# An antibody Fv against a lipoyl-binding domain

Our target was a lipoyl-binding domain-containing protein from Lentilactobacillus, or possibly one domain of it. The site ran across several strands and their neighbouring loops, with helices at the edges.

Target sequence: MDKNYYWTEEDKSGVVTIGLTDEGRNELGNITFVSLPKVNDQLTTSDTLLNVEADKAVSDIESPVAGTVVAVNKQAEDNPALLNESAKDKSWIAKIQK

Starting antibody: VH: QVQLVQSGAEVKKPGSSVKVSCKASGYTFTDADVSWVRQAPGQGLEYLGYIYARSDHTNYNDKFKGRVTITADKSTSTAYMELSSLRSEDTAVYYCARSRLRKPDGGLDVWGQGTMVTVSS VL: DVVMTQSPLSLPVTLGQPASISCRSSQSLHIGGAPTQLYWFQQRPGQSPRRLIYKVSNRDSGVPDRFSGSGSGTDFTLKISRVEAEDVGVYYCMQKHAYPLTFGQGTKLEIK

Computed backbone of the complex, before any changes:
């Protein structure tokens, strides 16, 4: 069974919102530190979207899509606990324009 | 080109402290971690901790029980590692090394030349 | 702490012959959706460590293609397809899956 580590949601303009699934959060454990990309960063699918420190693991999470970062969840850098929540409006990571 | 240049060798007495500097050049200092790793003579590599220069976030190896303090000076692109309450077992070469956060390379891709710290009475 | 165990610790090799170094972790380094944080370093006599391989199998720029890395979970391997005199030194694996970062004990490669 393939684990789904990311969820993605794409709008009509090709902007993709990205976050962790419950499976991804469970595998990492409680997230205590994150580093997010900058708006206007150009990412490939081999580039790091998110650096995360959590109680079970530390991870460099790769971008699931290629494109330009148009938004980041800046509140999560100050409050990493937001990424521990299941609610997508709190736990989203970034928005990427394809 | 990316470089990490460390301060020179130190000879210290037991119970004192040492502070090693690591000056970075050739990259944006605040976009990366600087990690510290030591190597006792004839021995392997041992992690001390790191600092993320942008936020001053640190991580320390609990083995050192708070004897290690890692800091950064953004204005000079320099990281520092201070080890206190020195013992003879702390005799080692101390290295700094960079971890790039955003490109695919991951951790410890560039190393300083090393700083020999000798603790003897 | 994640313990990294290398085998062998001493590796005498005839020039031009292959060499293989094993690295085993005390827990799985697998994380779904993220690259495995397993690294290989070479330390030539009298020098600082040099990264050879990042994230299991990716060669750094300037590393000869006779070096390759592989593995998953708890078992990882560094291979040198044809050993050259310049390959003498100590090889370390390292994990960045969990803090503290930990290294294997090192494998000393020598020409016999």
């Amino acid at each position: 069974m393939d684990k789904n580590y990311y969820w993605t949601e794409e709008d009509k303009s090709g902007v993709v919102t990205i976050g962790l699934t419950d499976e991804g959060r469970n595998e990492l454990g409680n997230i205590t530190f994150v580093s997010l990309p900058k708006v206007n960063d150009q990412l490939t699918t081999s580039d790091t979207l998110l650096n995360v420190e959590a109680d079970k693991a530390v991870s460099d999470i790769e971008s699931p899509v290629a494109g330009t970062v148009v938004a980041v969840n800046k509140q999560a850098e100050d409050n990493p606990a937001l990424l521990n929540e299941s609610a997508k409006d709190k736990s989203w990571i970034a928005k990427i324009q394809k | 080109q990316v470089q990490l240049v460390q301060s020179g060798a130190e000879v210290k007495k037991p119970g004192s402290s040492v502070k090693v500097s690591c000056k970075a050049s050739g990259y944006t200092f605040t976009d990366a971690d600087v990690s510290w790793v030591r190597q006792a003579p004839g021995q392997g590599l041992e992690y001390l901790g790191y600092i993320y220069a942008r936020s001053d976030h640190t991580n320390y190896n609990d083995k050192f029980k708070g004897r290690v303090t890692i800091t950064a000076d953004k204005s000079t692109s320099t990281a520092y590692m201070e080890l206190s309450s020195l013992r003879s077992e702390d005799t080692a070469v101390y290295y700094c090394a960079r971890s790039r956060l955003r490109k695919p390379d991951g951790g410890l891709d560039v190393w300083g030349q090393g700083t020999m710290v000798t603790v003897s009475s | 702490d994640v313990v990294m165990t290398q085998s062998p610790l001493s590796l005498p090799v005839t020039l031009g012959q292959p060499a293989s170094i094993s690295c085993r972790s005390s827990q799985s380094l697998h994380i779904g959706g993220a690259p495995t944080q397993l690294y290989w370093f070479q330390q030539r006599p009298g020098q600082s460590p040099r990264r050879l391989i990042y994230k299991v199998s990716n060669r750094d720029s300037g590393v000869p293609d006779r070096f390759s890395g592989s593995g998953s979970g708890t078992d990882f391997t560094l291979k040198i397809s044809r050993v050259e005199a310049e390959d003498v030194g100590v090889y370390y694996c390292m994990q960045k899956h969990a803090y503290p970062l930990t290294f294997g004990q090192g494998t000393k490669l020598e020409i016999k």

All the structures and outcomes here were computed, so they reflect a model's judgement of the interface rather than measured binding. Numbering is sequential along each chain. I'll label antibody residues heavy or light, and unlabelled residues belong to the target. Each mutant was built on the best design so far, the reference, and compared with it.

## Heavy CDR2, heavy CDR3 and light CDR1

Let's begin with heavy R54F, heavy R102W and light G32A. Heavy Arg54 sat near the like-charged Lys38, heavy Arg102 hydrogen-bonded to Ser35, Leu36 and Asn51, and the backbone of light Gly32 bonded to Glu27.

Predicted affinity decreased. The phenylalanine lay against Lys38, the alanine against Glu27, and the tryptophan across Ser35 to Pro37, Thr48 and Leu50. Bulk may have been a poor substitute for heavy Arg102's hydrogen bonds, though that swap was not isolated.

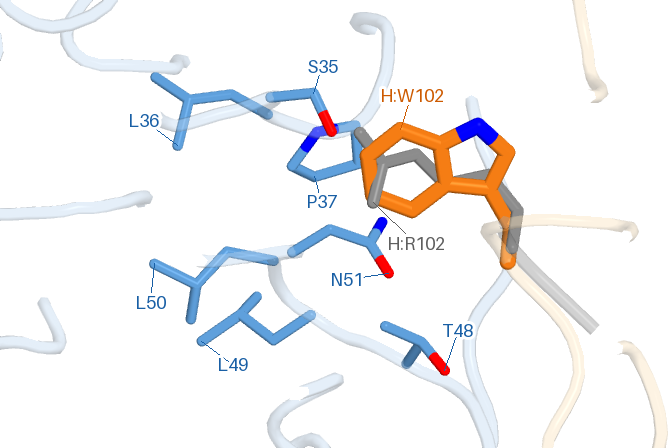
Heavy R102W is shown with the old side chain gray, the new one orange, and target residues including Ser35, Pro37 and Asn51 blue. Throughout, dashed lines are the polar contacts of just the one model drawn; the description keeps to bonds found in a majority of the models.

Next came heavy H57R with light G33I. The histidine touched Phe33 and hydrogen-bonded to Glu53, while the glycine only grazed the target around Tyr5 and Ile61.

Predicted affinity increased, and this mutant became the reference. The arginine formed a salt bridge with Glu53, and the isoleucine settled among Tyr5, Gly24, Glu27, Leu28 and Ile61. Either could have explained the gain.

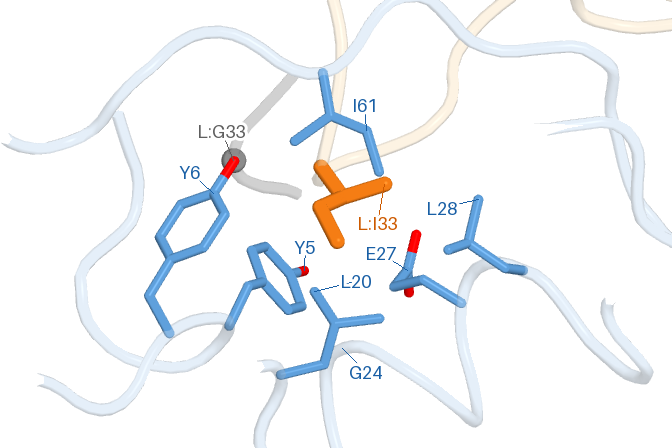
Light G33I is shown with Tyr5, Gly24, Glu27, Leu28 and Ile61.

Heavy R57H then put the histidine back, giving up that salt bridge with Glu53.

Predicted affinity was higher again, and the swap was kept. The ring both rested on Glu53 and hydrogen-bonded to it, perhaps fitting better than the longer arginine. The reference now differed from the start only by light G33I, so we can credit that swap, probably for filling a largely nonpolar patch.

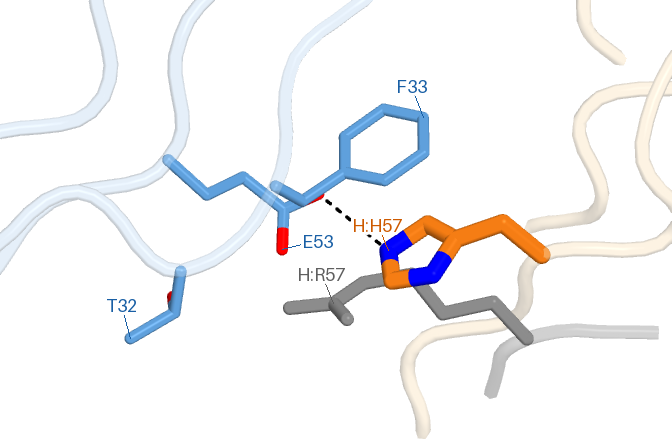
Heavy R57H is shown with Thr32, Phe33 and Glu53.

The next mutant paired heavy Y52P with light I33P. The tyrosine lay on Phe33 and hydrogen-bonded to Ser35, and the isoleucine occupied the patch around Tyr5 and Leu28.

Predicted affinity decreased sharply. Heavy Pro52 hardly reached Phe33, and light Pro33 lost Met1 and Ile61. Reduced packing or proline's backbone constraints may have been responsible.

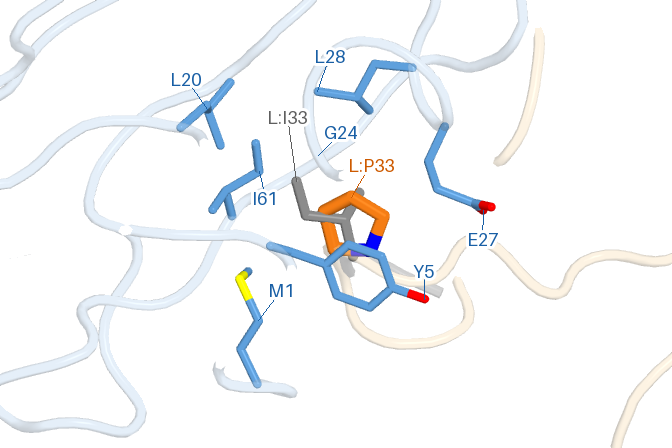
Light I33P is shown with Met1, Tyr5, Leu28 and Ile61.

## Around Glu62, Asn51 and Tyr5

What about light P35H, replacing a proline that rested on Glu62?

Predicted affinity was about the same, so the reference stayed. The histidine added a hydrogen bond to Glu62, but light Ile31 lost contact with Leu28, possibly offsetting it.

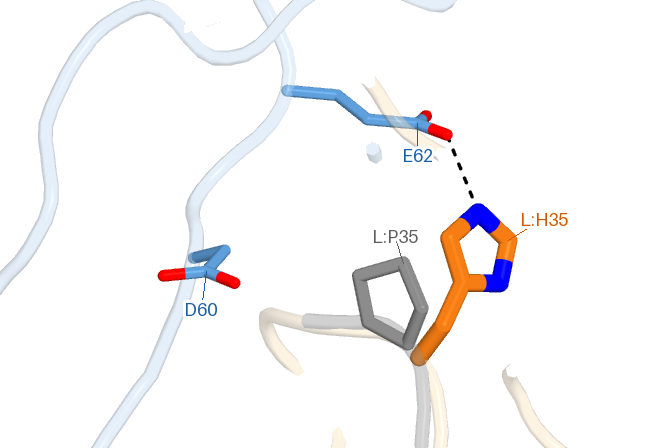
Light P35H is shown with Asp60 and Glu62.

Heavy L101A trimmed a leucine that met Asn51 through both packing and a backbone hydrogen bond.

This left predicted affinity essentially unchanged, and the swap was dropped. The alanine made no lasting contact, but heavy Arg100 engaged Phe33, Asn51 and Glu53, which may have compensated.

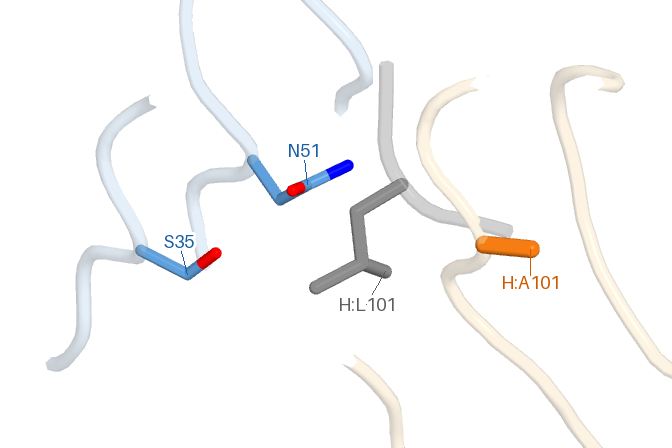
Heavy L101A is shown with Ser35 and Asn51.

Now consider heavy L101I, heavy K103Q and light I33Q. These replaced the leucine on Asn51, a lysine salt-bridged to Asp47, and the isoleucine in the Tyr5 patch.

Predicted affinity was much lower. Heavy Ile101 only brushed the target, the Asp47 bridge vanished, and light Gln33 lay largely outside the patch. A polar amide probably suited that surface poorly, although the other losses could have contributed.

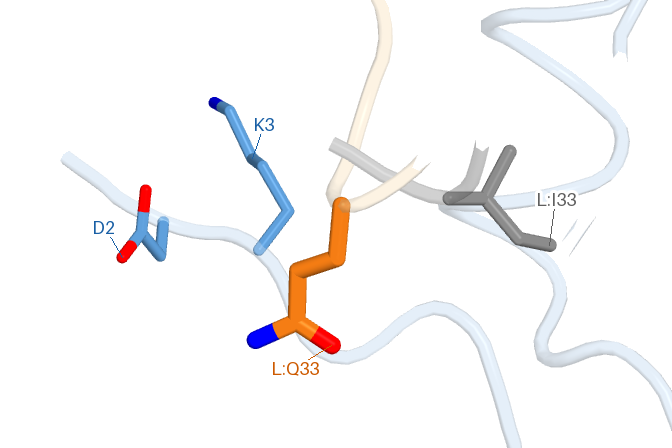
Light I33Q is shown with Asp2 and Lys3, with the old binder laid onto the new pose.

Another mutant combined heavy L101N, light I33F and light Y99R. The first two positions again faced Asn51 and the patch, while the tyrosine lay against Glu53 and Val58.

The result was a large decrease in predicted affinity. Yet the asparagine held Asn51, the phenylalanine covered the patch, and the arginine paired with Glu53. Heavy Arg54 and heavy Arg102 each lost a bond to the target's backbone, but the contacts did not clearly explain so large a drop.

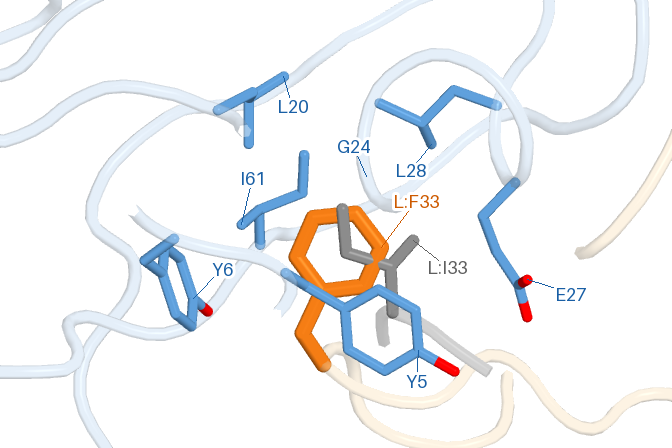
Light I33F is shown with Tyr5, Tyr6, Leu20, Leu28 and Ile61.

## The Phe33 strand and the Glu27 helix

That brings us to heavy T30M, Y52N and S55L. The threonine had no stable contact, the tyrosine met Phe33 and Ser35, and the serine scarcely reached Phe33.

Predicted affinity increased, and all three swaps entered the reference. Heavy Leu55 nestled against Phe33, Ser35 and Glu77, heavy Asn52 still touched Phe33, and heavy Met30 stayed clear of the target. Elsewhere, light Lys96 gained a salt bridge with Asp60. The leucine's nonpolar packing was a plausible cause, but it was never tried alone.

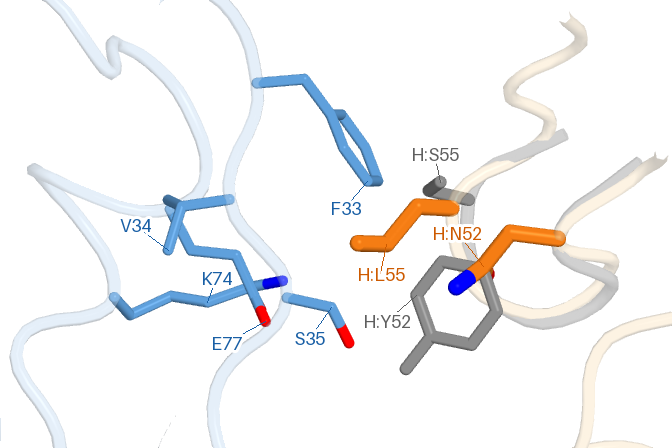
Heavy S55L and Y52N are shown with Phe33, Ser35 and Glu77.

Heavy K103R, light G32R and light Y99V followed. The old residues had supplied the Asp47 bridge, a backbone bond to Glu27, and packing against Glu53 and Val58, respectively.

Predicted affinity barely moved, and the reference stood. Heavy Arg103 kept the bridge, light Arg32 kept the bond while reaching Tyr5, and light Val99 retained Val58. Most of the old roles seemed to be covered.

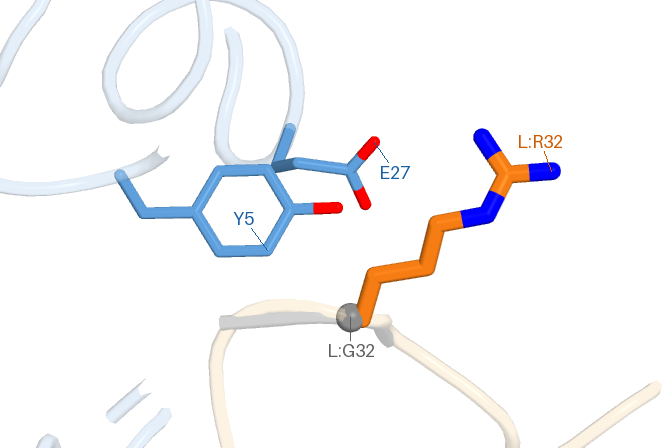
Light G32R is shown with Tyr5 and Glu27.

Then came heavy N52I, heavy L101Y and light I33V, at positions touching Phe33, Asn51 and the Tyr5 patch.

This mutant had lower predicted affinity. Each new side chain kept its predecessor's partners, but the backbone bond from heavy position 101 to Asn51 disappeared, as did the Asp47 bridge. Those losses, or a looser fit by the smaller valine, may have mattered.

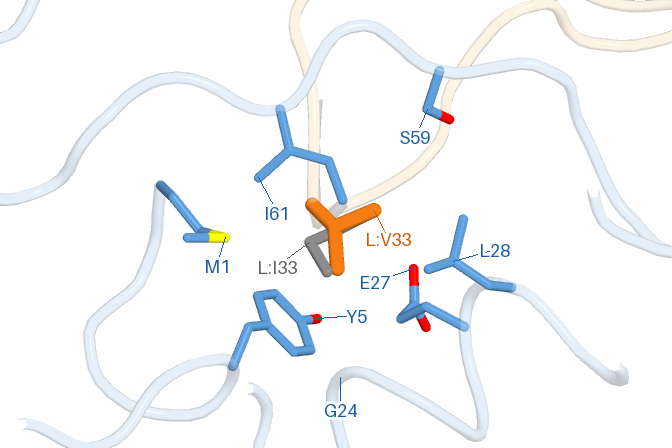
Light I33V is shown with Met1, Tyr5, Leu28 and Ile61.

## Light CDR3 and the surrounding loops

Light I33N and light K96E changed the isoleucine in the patch and the lysine paired with Asp60.

Predicted affinity decreased steeply, and the antibody shifted on the target. The asparagine only skimmed Asp2, Lys3 and Tyr5, and the glutamate hardly touched Val58. Lost nonpolar packing and a negative charge near Asp60 were both plausible causes.

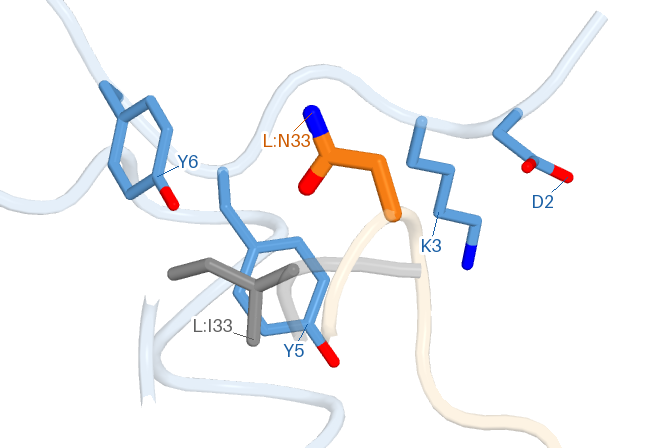
Light I33N is shown with Asp2, Lys3, Tyr5 and Tyr6, with the old binder laid onto the new pose.

Heavy D31Y and light Y99M replaced an aspartate salt-bridged to Lys38 and the tyrosine on Glu53 and Val58.

There was little change in predicted affinity, and neither swap was kept. Heavy Tyr31 leaned on Lys38 and light Met99 on Val58, so packing may have sufficed at both places.

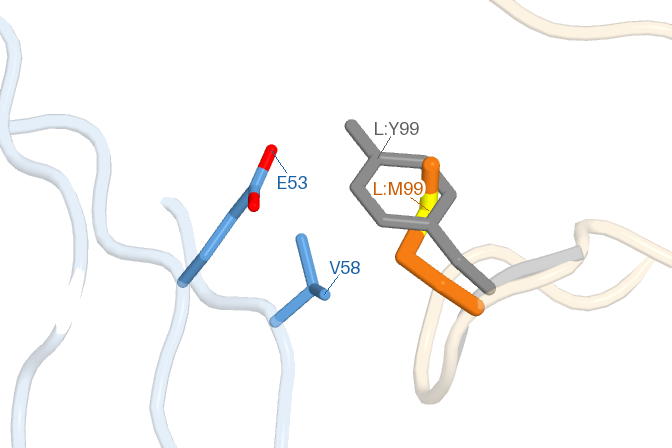
Light Y99M is shown with Glu53 and Val58.

Light Y99F removed just the hydroxyl from that tyrosine beside Glu53 and Val58.

Predicted affinity held roughly steady, leaving the reference in place. The phenylalanine only grazed Val58, while heavy Tyr50 gained packing against Glu53. Apparently the interface depended little on that hydroxyl.

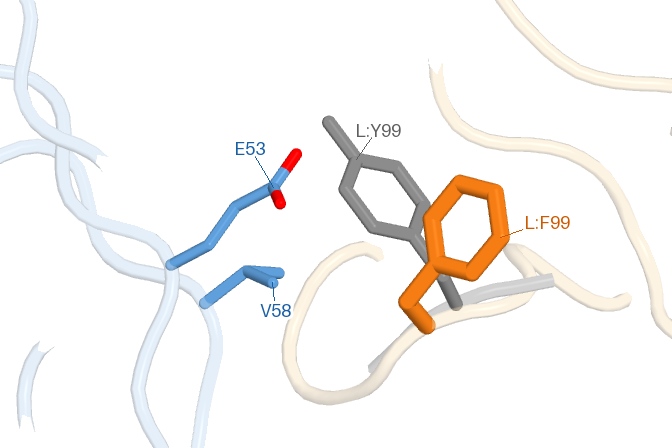
Light Y99F is shown with Glu53 and Val58.

Now take heavy R102S, light I33R and light P35N. Heavy Arg102 hydrogen-bonded to Asn51 and the backbones of Ser35, Thr48 and Leu49. The isoleucine filled the patch, and the proline touched Glu62.

Predicted affinity was far lower. The serine made only glancing contacts, light Arg33 left the patch for a salt bridge with Asp2, and the asparagine bonded to Glu62. These new polar contacts probably could not replace both the hydrogen-bond network and the nonpolar packing.

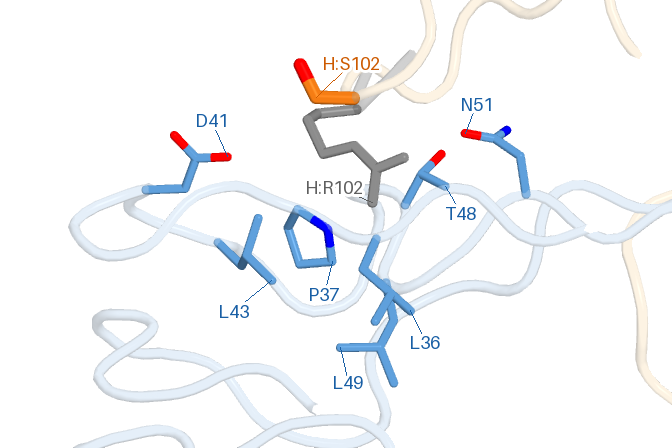
Heavy R102S is shown with Pro37, Leu43, Thr48, Leu49 and Asn51.

## The whole interface

The best design in the series carried light G33I and heavy T30M, Y52N and S55L. Its predicted affinity was far higher than the start's, and its interface was modelled with confidence.

Final antibody: VH: QVQLVQSGAEVKKPGSSVKVSCKASGYTFMDADVSWVRQAPGQGLEYLGYINARLDHTNYNDKFKGRVTITADKSTSTAYMELSSLRSEDTAVYYCARSRLRKPDGGLDVWGQGTMVTVSS VL: DVVMTQSPLSLPVTLGQPASISCRSSQSLHIGIAPTQLYWFQQRPGQSPRRLIYKVSNRDSGVPDRFSGSGSGTDFTLKISRVEAEDVGVYYCMQKHAYPLTFGQGTKLEIK

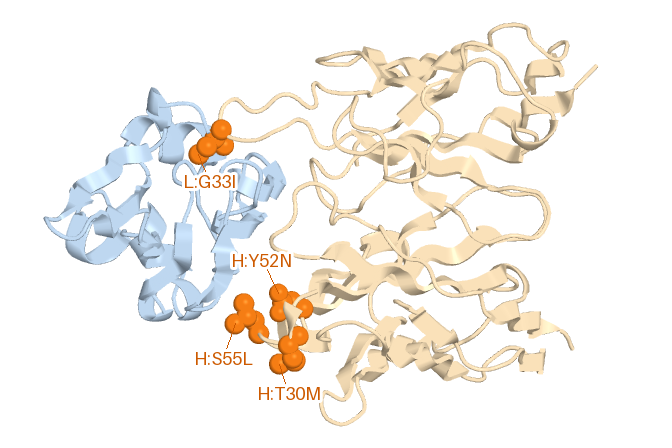
The final complex is shown with the target pale blue, the binder pale orange, and side chains that differ from the start as orange spheres.

So what did this target want? The predictions favored isoleucine at light 33, against Tyr5, Leu28 and Ile61. Every mutant that replaced it had lower predicted affinity, though each carried other swaps too. Around Phe33, they favored histidine over arginine at heavy 57, and leucine at heavy 55 in combination with asparagine at heavy 52.

The preferred design also kept heavy Arg102 bonding to the target's backbone, with lysines at heavy 103 and light 96 facing Asp47 and Asp60. Heavy 31, heavy 101, light 32, light 35 and light 99 each tolerated some change. With the caution that combined swaps share the blame, the predictions argued against polar, charged, aromatic or proline residues at light 33, proline at heavy 52, an acid at light 96, and giving up heavy Arg102.